The target is TadA from Cyclonatronum, the deaminase that converts adenosine to inosine at the wobble position of an arginine tRNA.

Target sequence: MTSTRNSTADNSLESGHPYSAHMQQLIQAAKAAGTPYASMLLNEAGDVVVQNVNTVKQQCDPTAHAEMNTIRQAAAKLGRVNLSGCHLITTCEPCPMCAAAAFWSNISKVTFGLSIAGITAAGHRQIPIKADDILRHSKAKAEVEGGLLADEVRKIFP

The site comprises a helical patch from target Gln28 to Ala33, a strand from Val50 to Val53, the stretch from Thr55 to Cys60, and Gln73 on a nearby helix. The binder is a helical miniprotein of 74 residues.

Starting binder sequence: VSVMEYFKRRRERAQGRLVELSEEDFDQFAREYKRLRAKLKKGTLSPEDRQDLIYALQFIAQVLSPEDAERLAQ

Modelled complex:
Amino acid sequence: MTSTRNSTADNSLESGHPYSAHMQQLIQAAKAAGTPYASMLLNEAGDVVVQNVNTVKQQCDPTAHAEMNTIRQAAAKLGRVNLSGCHLITTCEPCPMCAAAAFWSNISKVTFGLSIAGITAAGHRQIPIKADDILRHSKAKAEVEGGLLADEVRKIFP
Amino acid sequence: VSVMEYFKRRRERAQGRLVELSEEDFDQFAREYKRLRAKLKKGTLSPEDRQDLIYALQFIAQVLSPEDAERLAQ
Repeated sequence: MTSTRNSTADNSLESGHPYSAHMQQLIQAAKAAGTPYASMLLNEAGDVVVQNVNTVKQQCDPTAHAEMNTIRQAAAKLGRVNLSGCHLITTCEPCPMCAAAAFWSNISKVTFGLSIAGITAAGHRQIPIKADDILRHSKAKAEVEGGLLADEVRKIFP
Repeated sequence: VSVMEYFKRRRERAQGRLVELSEEDFDQFAREYKRLRAKLKKGTLSPEDRQDLIYALQFIAQVLSPEDAERLAQ
């Protein structure tokens, strides 16, 4: 029963969290871009490899979620398909598509702000499948933590 | 060269580092970005405007300083 995963989204984590500054940076980029969805990938040393926002409308690509853009660009930048040791930080819990991309790329850790349940409660359509329901099948034993600045992320939704 | 192609080149030269914008550059970026967003809302983006909007979003996401991002969001 006991797991290192923290997938609950009903708790808002505050400014003392080690990654609160990263999440605030994503929230600022999301606001500036006119979308609630922003993501970044950190390498093993904690350096930002790449950061992106949702570009679905702008690219006319229904798969161009912030996480998808980030995973694709990080793999290209690093020259490898295996992103083991990398940490995905994202404003919103990855949808099933993005969680599966994180699975296939072997990302070691996922930290998100507002959960799928929280987005749904705010009146926005989501597939009701938790990112951890997918990532727990990873042999990389990906850590999943949610709720980081969730209340602040919630405020950038219309 | 379009306004957003100028900023695309700035982003490429930055190689992942944050870019601090002069007031003139910030004003130019913000004006053009808001123009492009208005066209997106109306559904009147040309293919060229769509490409420029993508360049703008890449700049915002990848190299715009947190201070300038906050200013732009207002």

All structures and binding effects described here are computed, not measured. Each mutant is made from, and compared with, the best design so far, called the working design.

The first mutant is L40F+A69M. Binder Leu40, in helix 2, rests against target Gln58, and binder Ala69, in helix 4, against target Gln28. The pair is expected to raise affinity and is carried forward. Phe40 additionally reaches target Lys57, while Met69 extends to target Ala29 and Ala32, although some contacts elsewhere lapse. The larger side chains probably bury more surface, but neither can be credited alone.

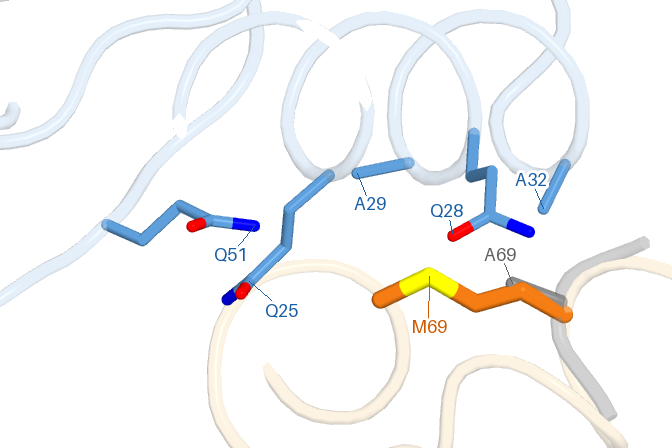
A69M, with the old side chain gray, the new one orange, and target residues including Gln28, Ala29 and Ala32 blue. Only one of the repeated predictions is pictured each time, with dashes for its possible hydrogen bonds; a bond that most other predictions lack is treated as absent in the text.

Q62E alters a helix 3 glutamine that hydrogen-bonds to target Asn52, Gln73 and the Gln51 backbone. Relative to the working design, predicted binding deteriorates. Glu62 keeps only the bond to target Gln73, plausibly because a carboxylate cannot donate hydrogen bonds as an amide does.

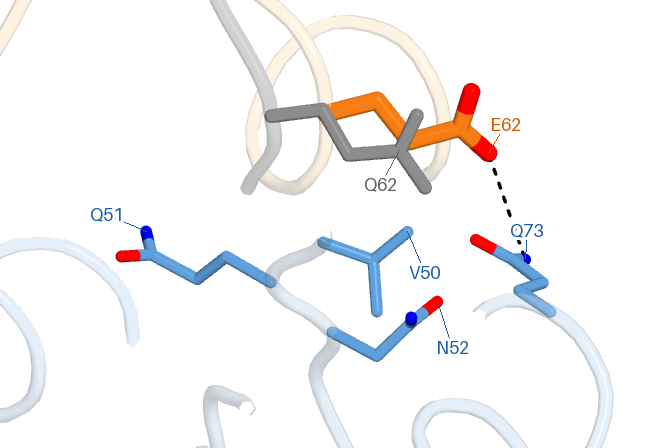
Q62E beside target Gln51, Asn52 and Gln73.

L18P changes a binder loop residue that has no lasting contact with the target. With it introduced, computed affinity rises, and the mutant becomes the working design. Pro18 also lies off the interface, though binder Ile60 regains contact with target Ala33. Proline may stiffen the loop, but the contacts offer no clear explanation.

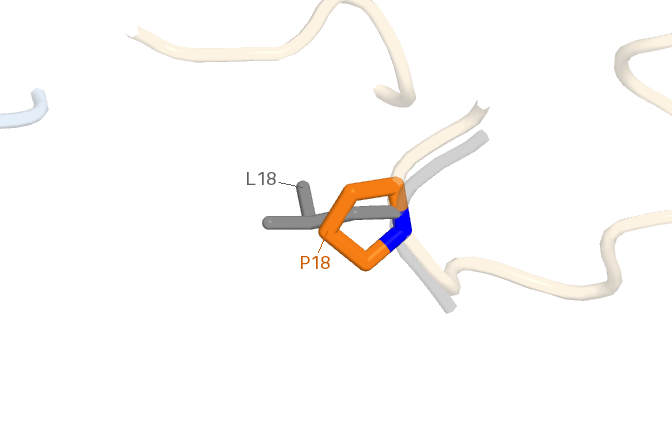
L18P, with no target residue near enough to draw.

R37M replaces a helix 2 arginine that only grazes target Ala32. It is expected to leave affinity essentially intact and is not adopted. Met37 makes no persistent contact, suggesting that this position contributes little in this background.

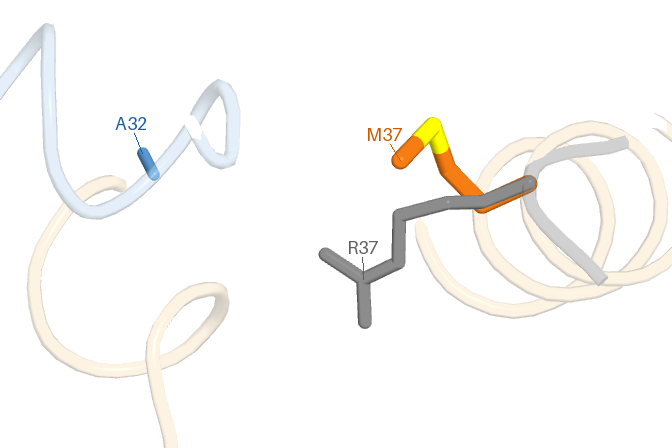
R37M near target Ala32.

L57A shortens a helix 3 leucine lying against target Ala33 and Gln58. Predicted binding deteriorates sharply. Ala57 merely brushes target Val53, Thr55 and Gln58, so a methyl group is probably too small to fill the space that leucine occupies.

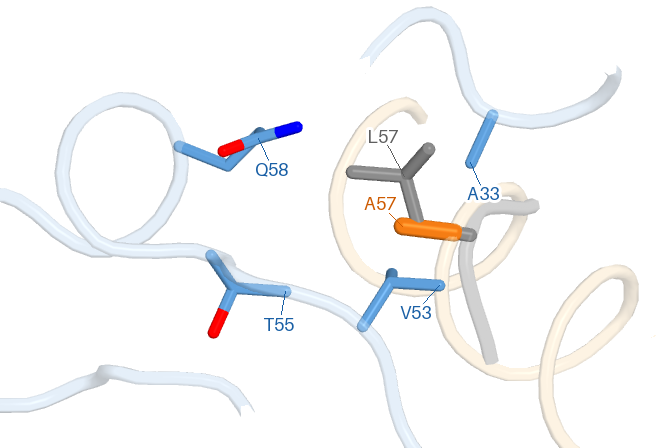
L57A among target Ala33, Val53, Thr55 and Gln58.

A61D+Q62T changes neighbors in helix 3. Binder Ala61 hydrogen-bonds through its backbone to target Gln51 and sits against Asn52 and Val53, while binder Gln62 bonds to target Asn52 and Gln73. With both replacements, computed affinity falls steeply, and the binder cannot be placed reliably. Aspartate may crowd the strand and threonine may fall short of the glutamine's partners, but the effects cannot be separated.

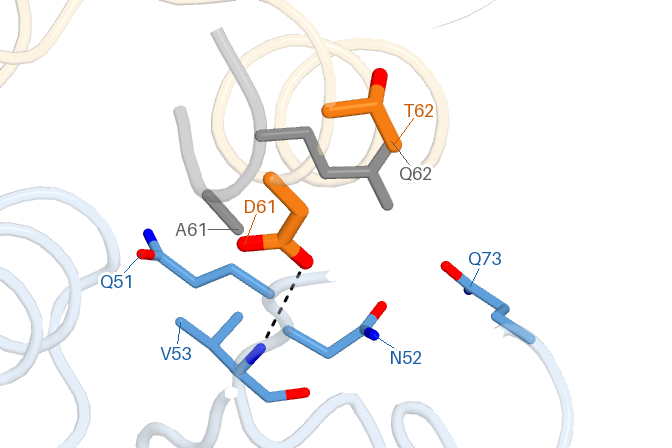
A61D+Q62T facing target Gln51, Asn52, Val53 and Gln73.

I60K puts lysine in place of a helix 3 isoleucine that covers target Ala32 and Ala33. It is expected to lower affinity greatly. No dependable bound arrangement emerges, perhaps because the alanines offer nothing to compensate a buried charge.

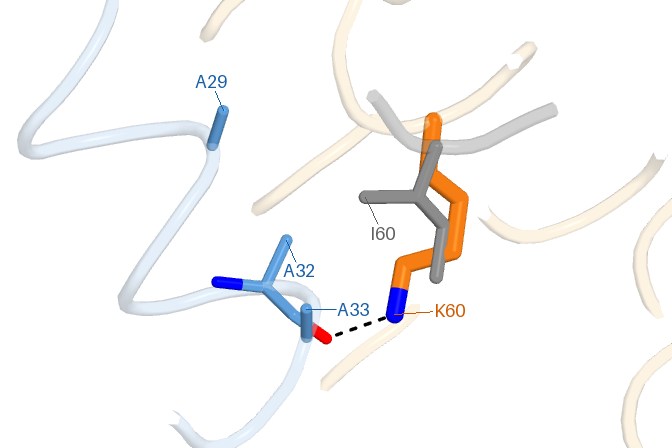
I60K opposite target Ala29, Ala32 and Ala33.

L53F+Q62D alters binder Leu53, which leans on target Gln58 from helix 3, and binder Gln62, the partner of target Asn52 and Gln73. Modelled binding is far poorer, and the geometry of the complex is uncertain. Aspartate lacks a donor, as glutamate does in Q62E, although the bulky ring could also be responsible.

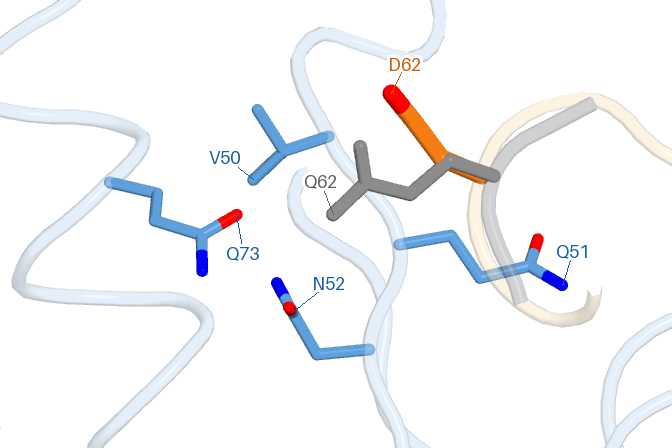
Q62D near target Gln51, Asn52 and Gln73.

E48Q+S65P changes binder Glu48 in helix 3 and Ser65 in the following loop, neither in regular contact with the target. Computed affinity rises, and both replacements are kept. The new residues also stay off the interface, and binder Ile60 loses contact with target Ala33, so the contacts do not explain the gain. Altered charge or a more rigid loop might contribute.

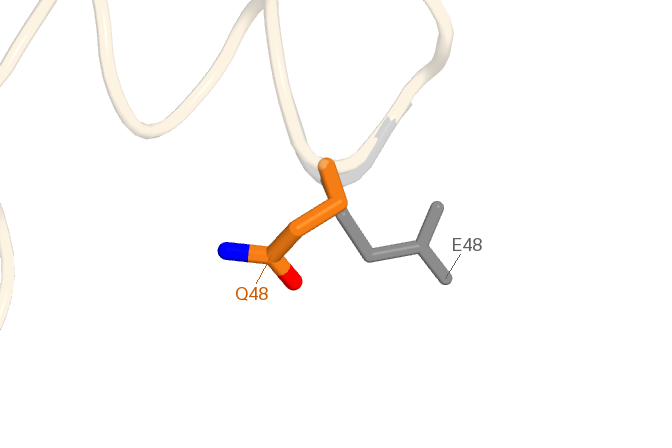
E48Q, with no target residue within drawing range.

R50N replaces a helix 3 arginine that lies along target Gln58 and hydrogen-bonds to the backbone of target Lys57 and Gln58. It is expected to weaken binding severely. Asn50 retains only the bond to the target Gln58 backbone, suggesting that arginine's reach, and perhaps its charge, matters here.

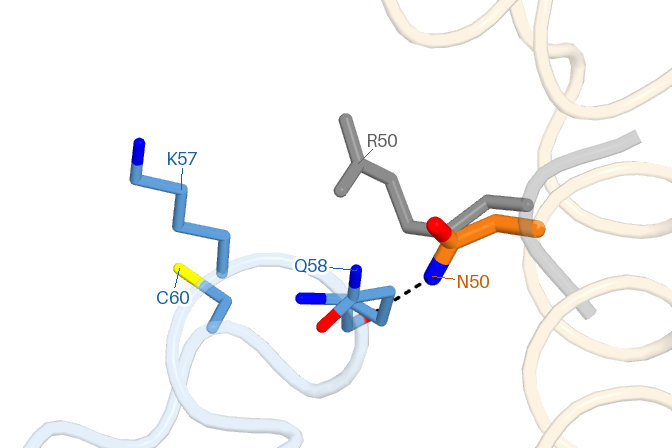
R50N beside target Lys57, Gln58 and Cys60.

A61P changes the binder alanine that touches target Asn52 and bonds through its backbone to target Gln51. Relative to the working design, predicted binding deteriorates greatly, with no well-defined complex. The proline ring probably distorts helix 3 or obstructs its approach to the strand.

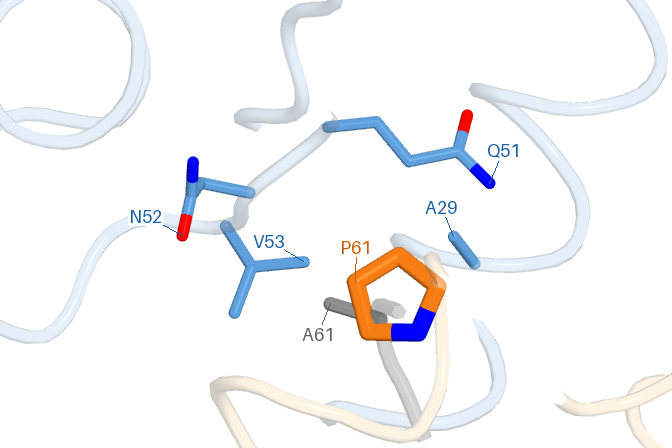
A61P with target Gln51, Asn52 and Val53.

F40D+A61N replaces that same alanine together with binder Phe40, which lies over target Lys57 and Gln58. With the pair introduced, computed affinity drops sharply, and the new contacts cannot be assigned with confidence. Asparagine may be too large beside the strand, but the role of Asp40 is not isolated.

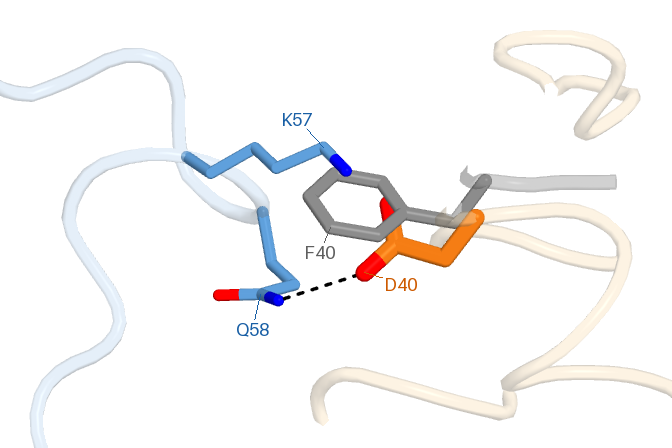
F40D next to target Lys57 and Gln58.

M69E exchanges the helix 4 methionine that spans target Gln28, Ala29 and Ala32. It is expected to lower affinity by a wide margin. The binder's position becomes uncertain, consistent with a carboxylate being poorly suited to this largely nonpolar patch.

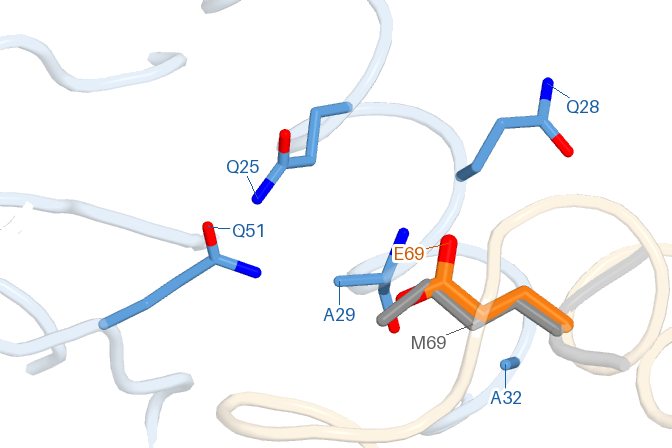
M69E facing target Gln28, Ala29 and Ala32.

I60Y+L72K alters binder Ile60, which contacts target Ala32, and binder Leu72 in helix 4, which only skims it. Predicted binding worsens greatly, and no trustworthy placement results. Either the bulk of tyrosine or the charge of lysine could disrupt the fit around that alanine.

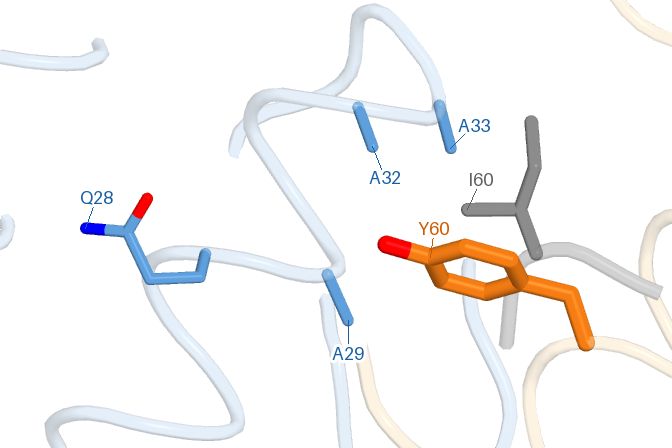
I60Y near target Ala29, Ala32 and Ala33.

A61S adds a hydroxyl to the binder alanine that meets target Gln51 and Asn52. With it introduced, computed affinity falls. Ser61 preserves those contacts and adds a hydrogen bond to the target Gln51 backbone. The new bond may not repay the cost of stripping water from the hydroxyl in a confined space.

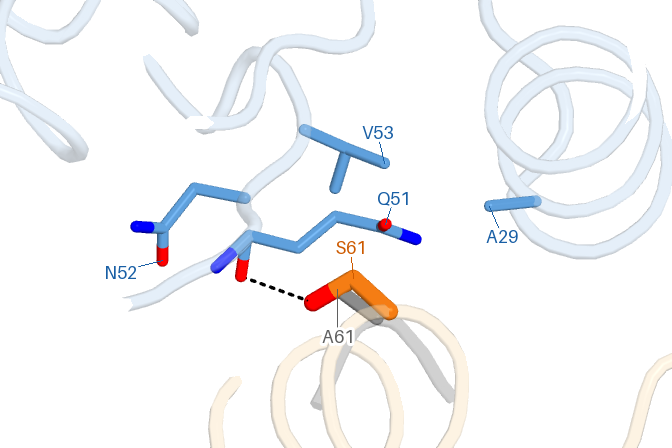
A61S beside target Gln51, Asn52 and Val53.

F40E replaces the helix 2 ring resting on target Lys57 and Gln58. It is expected to raise affinity and enters the working design. Glu40 hydrogen-bonds to target Gln58, and binder Arg37 gains a bond to the target Ala33 backbone. Binder Arg50 picks up contact with target Cys60 but loses its bond to the Gln58 backbone. A long polar side chain appears to suit this polar part of the site better than a ring.

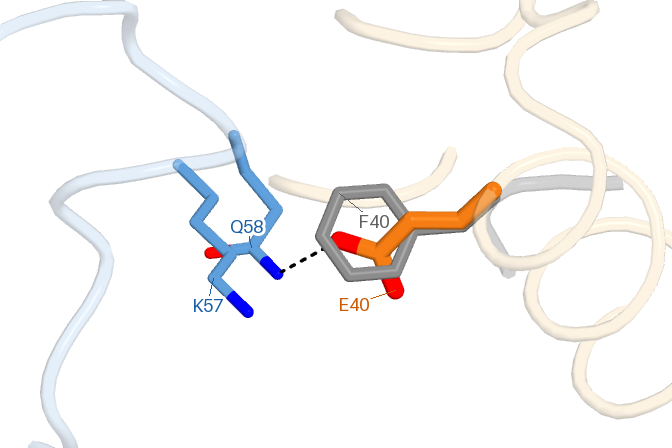
F40E with target Lys57 and Gln58.

L57A+P66V changes binder Leu57, seated against target Ala33 and Gln58, and binder Pro66 in helix 4, in marginal contact with target Gln28. Predicted binding deteriorates sharply. Ala57 only grazes target Val53 and Thr55, Val66 remains marginal, and binder Glu40 loses its hydrogen bond, although binder Glu70 and Leu72 gain contacts with target Gln28 and Ala32, respectively. Given the result for L57A alone, the missing leucine is the likely cause.

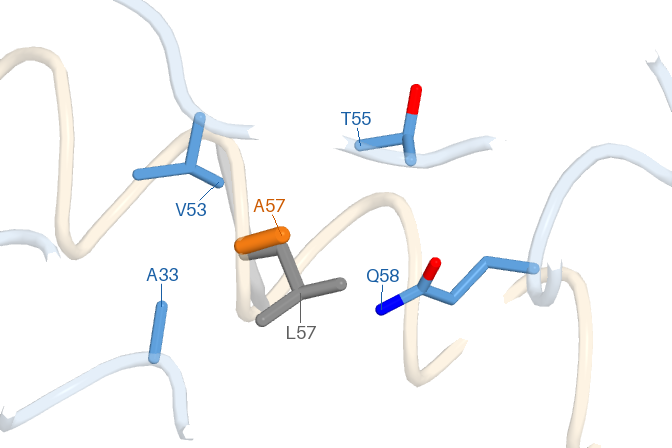
L57A near target Ala33, Val53, Thr55 and Gln58.

The best design overall carries L18P+L40E+E48Q+S65P+A69M. It is predicted to bind far better than the starting binder, and its interface is modelled with confidence.

Final binder sequence: VSVMEYFKRRRERAQGRPVELSEEDFDQFAREYKRLRAKEKKGTLSPQDRQDLIYALQFIAQVLPPEDMERLAQ

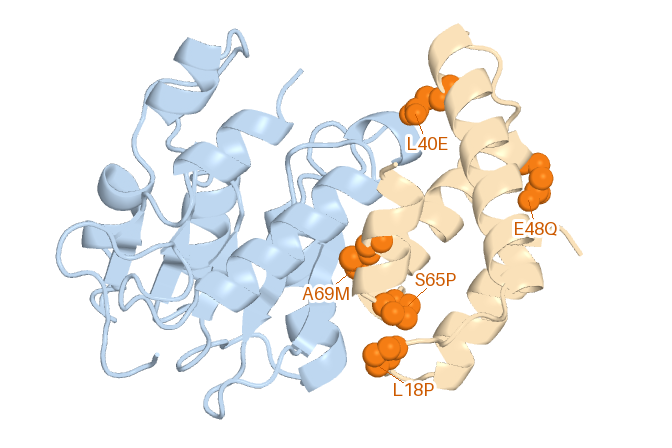
The final complex, with the target pale blue, the binder pale orange, and side chains that differ from the start as orange spheres.

The predictions favor an interface carried by binder helix 3, with nonpolar side chains over the target's alanine patch: binder Leu57 and Ile60, joined by Met69 from helix 4. Against the target strand, they favor a small alanine at binder position 61 and the glutamine amide at 62. Around target Gln58, they favor the long Arg50 and hydrogen-bonding Glu40 of the binder, alongside its retained Leu53 and Ile54. Binder Tyr33 and Arg37 add hydrogen bonds to the backbone of the alanine patch. Away from the interface, L18P and the pair E48Q+S65P are preferred for reasons that remain uncertain.

The changes to avoid, by the same predictions, are shortening binder residue 50 or 57, placing lysine at 60 or glutamate at 69, enlarging residue 61, and exchanging the amide at 62 for an acid.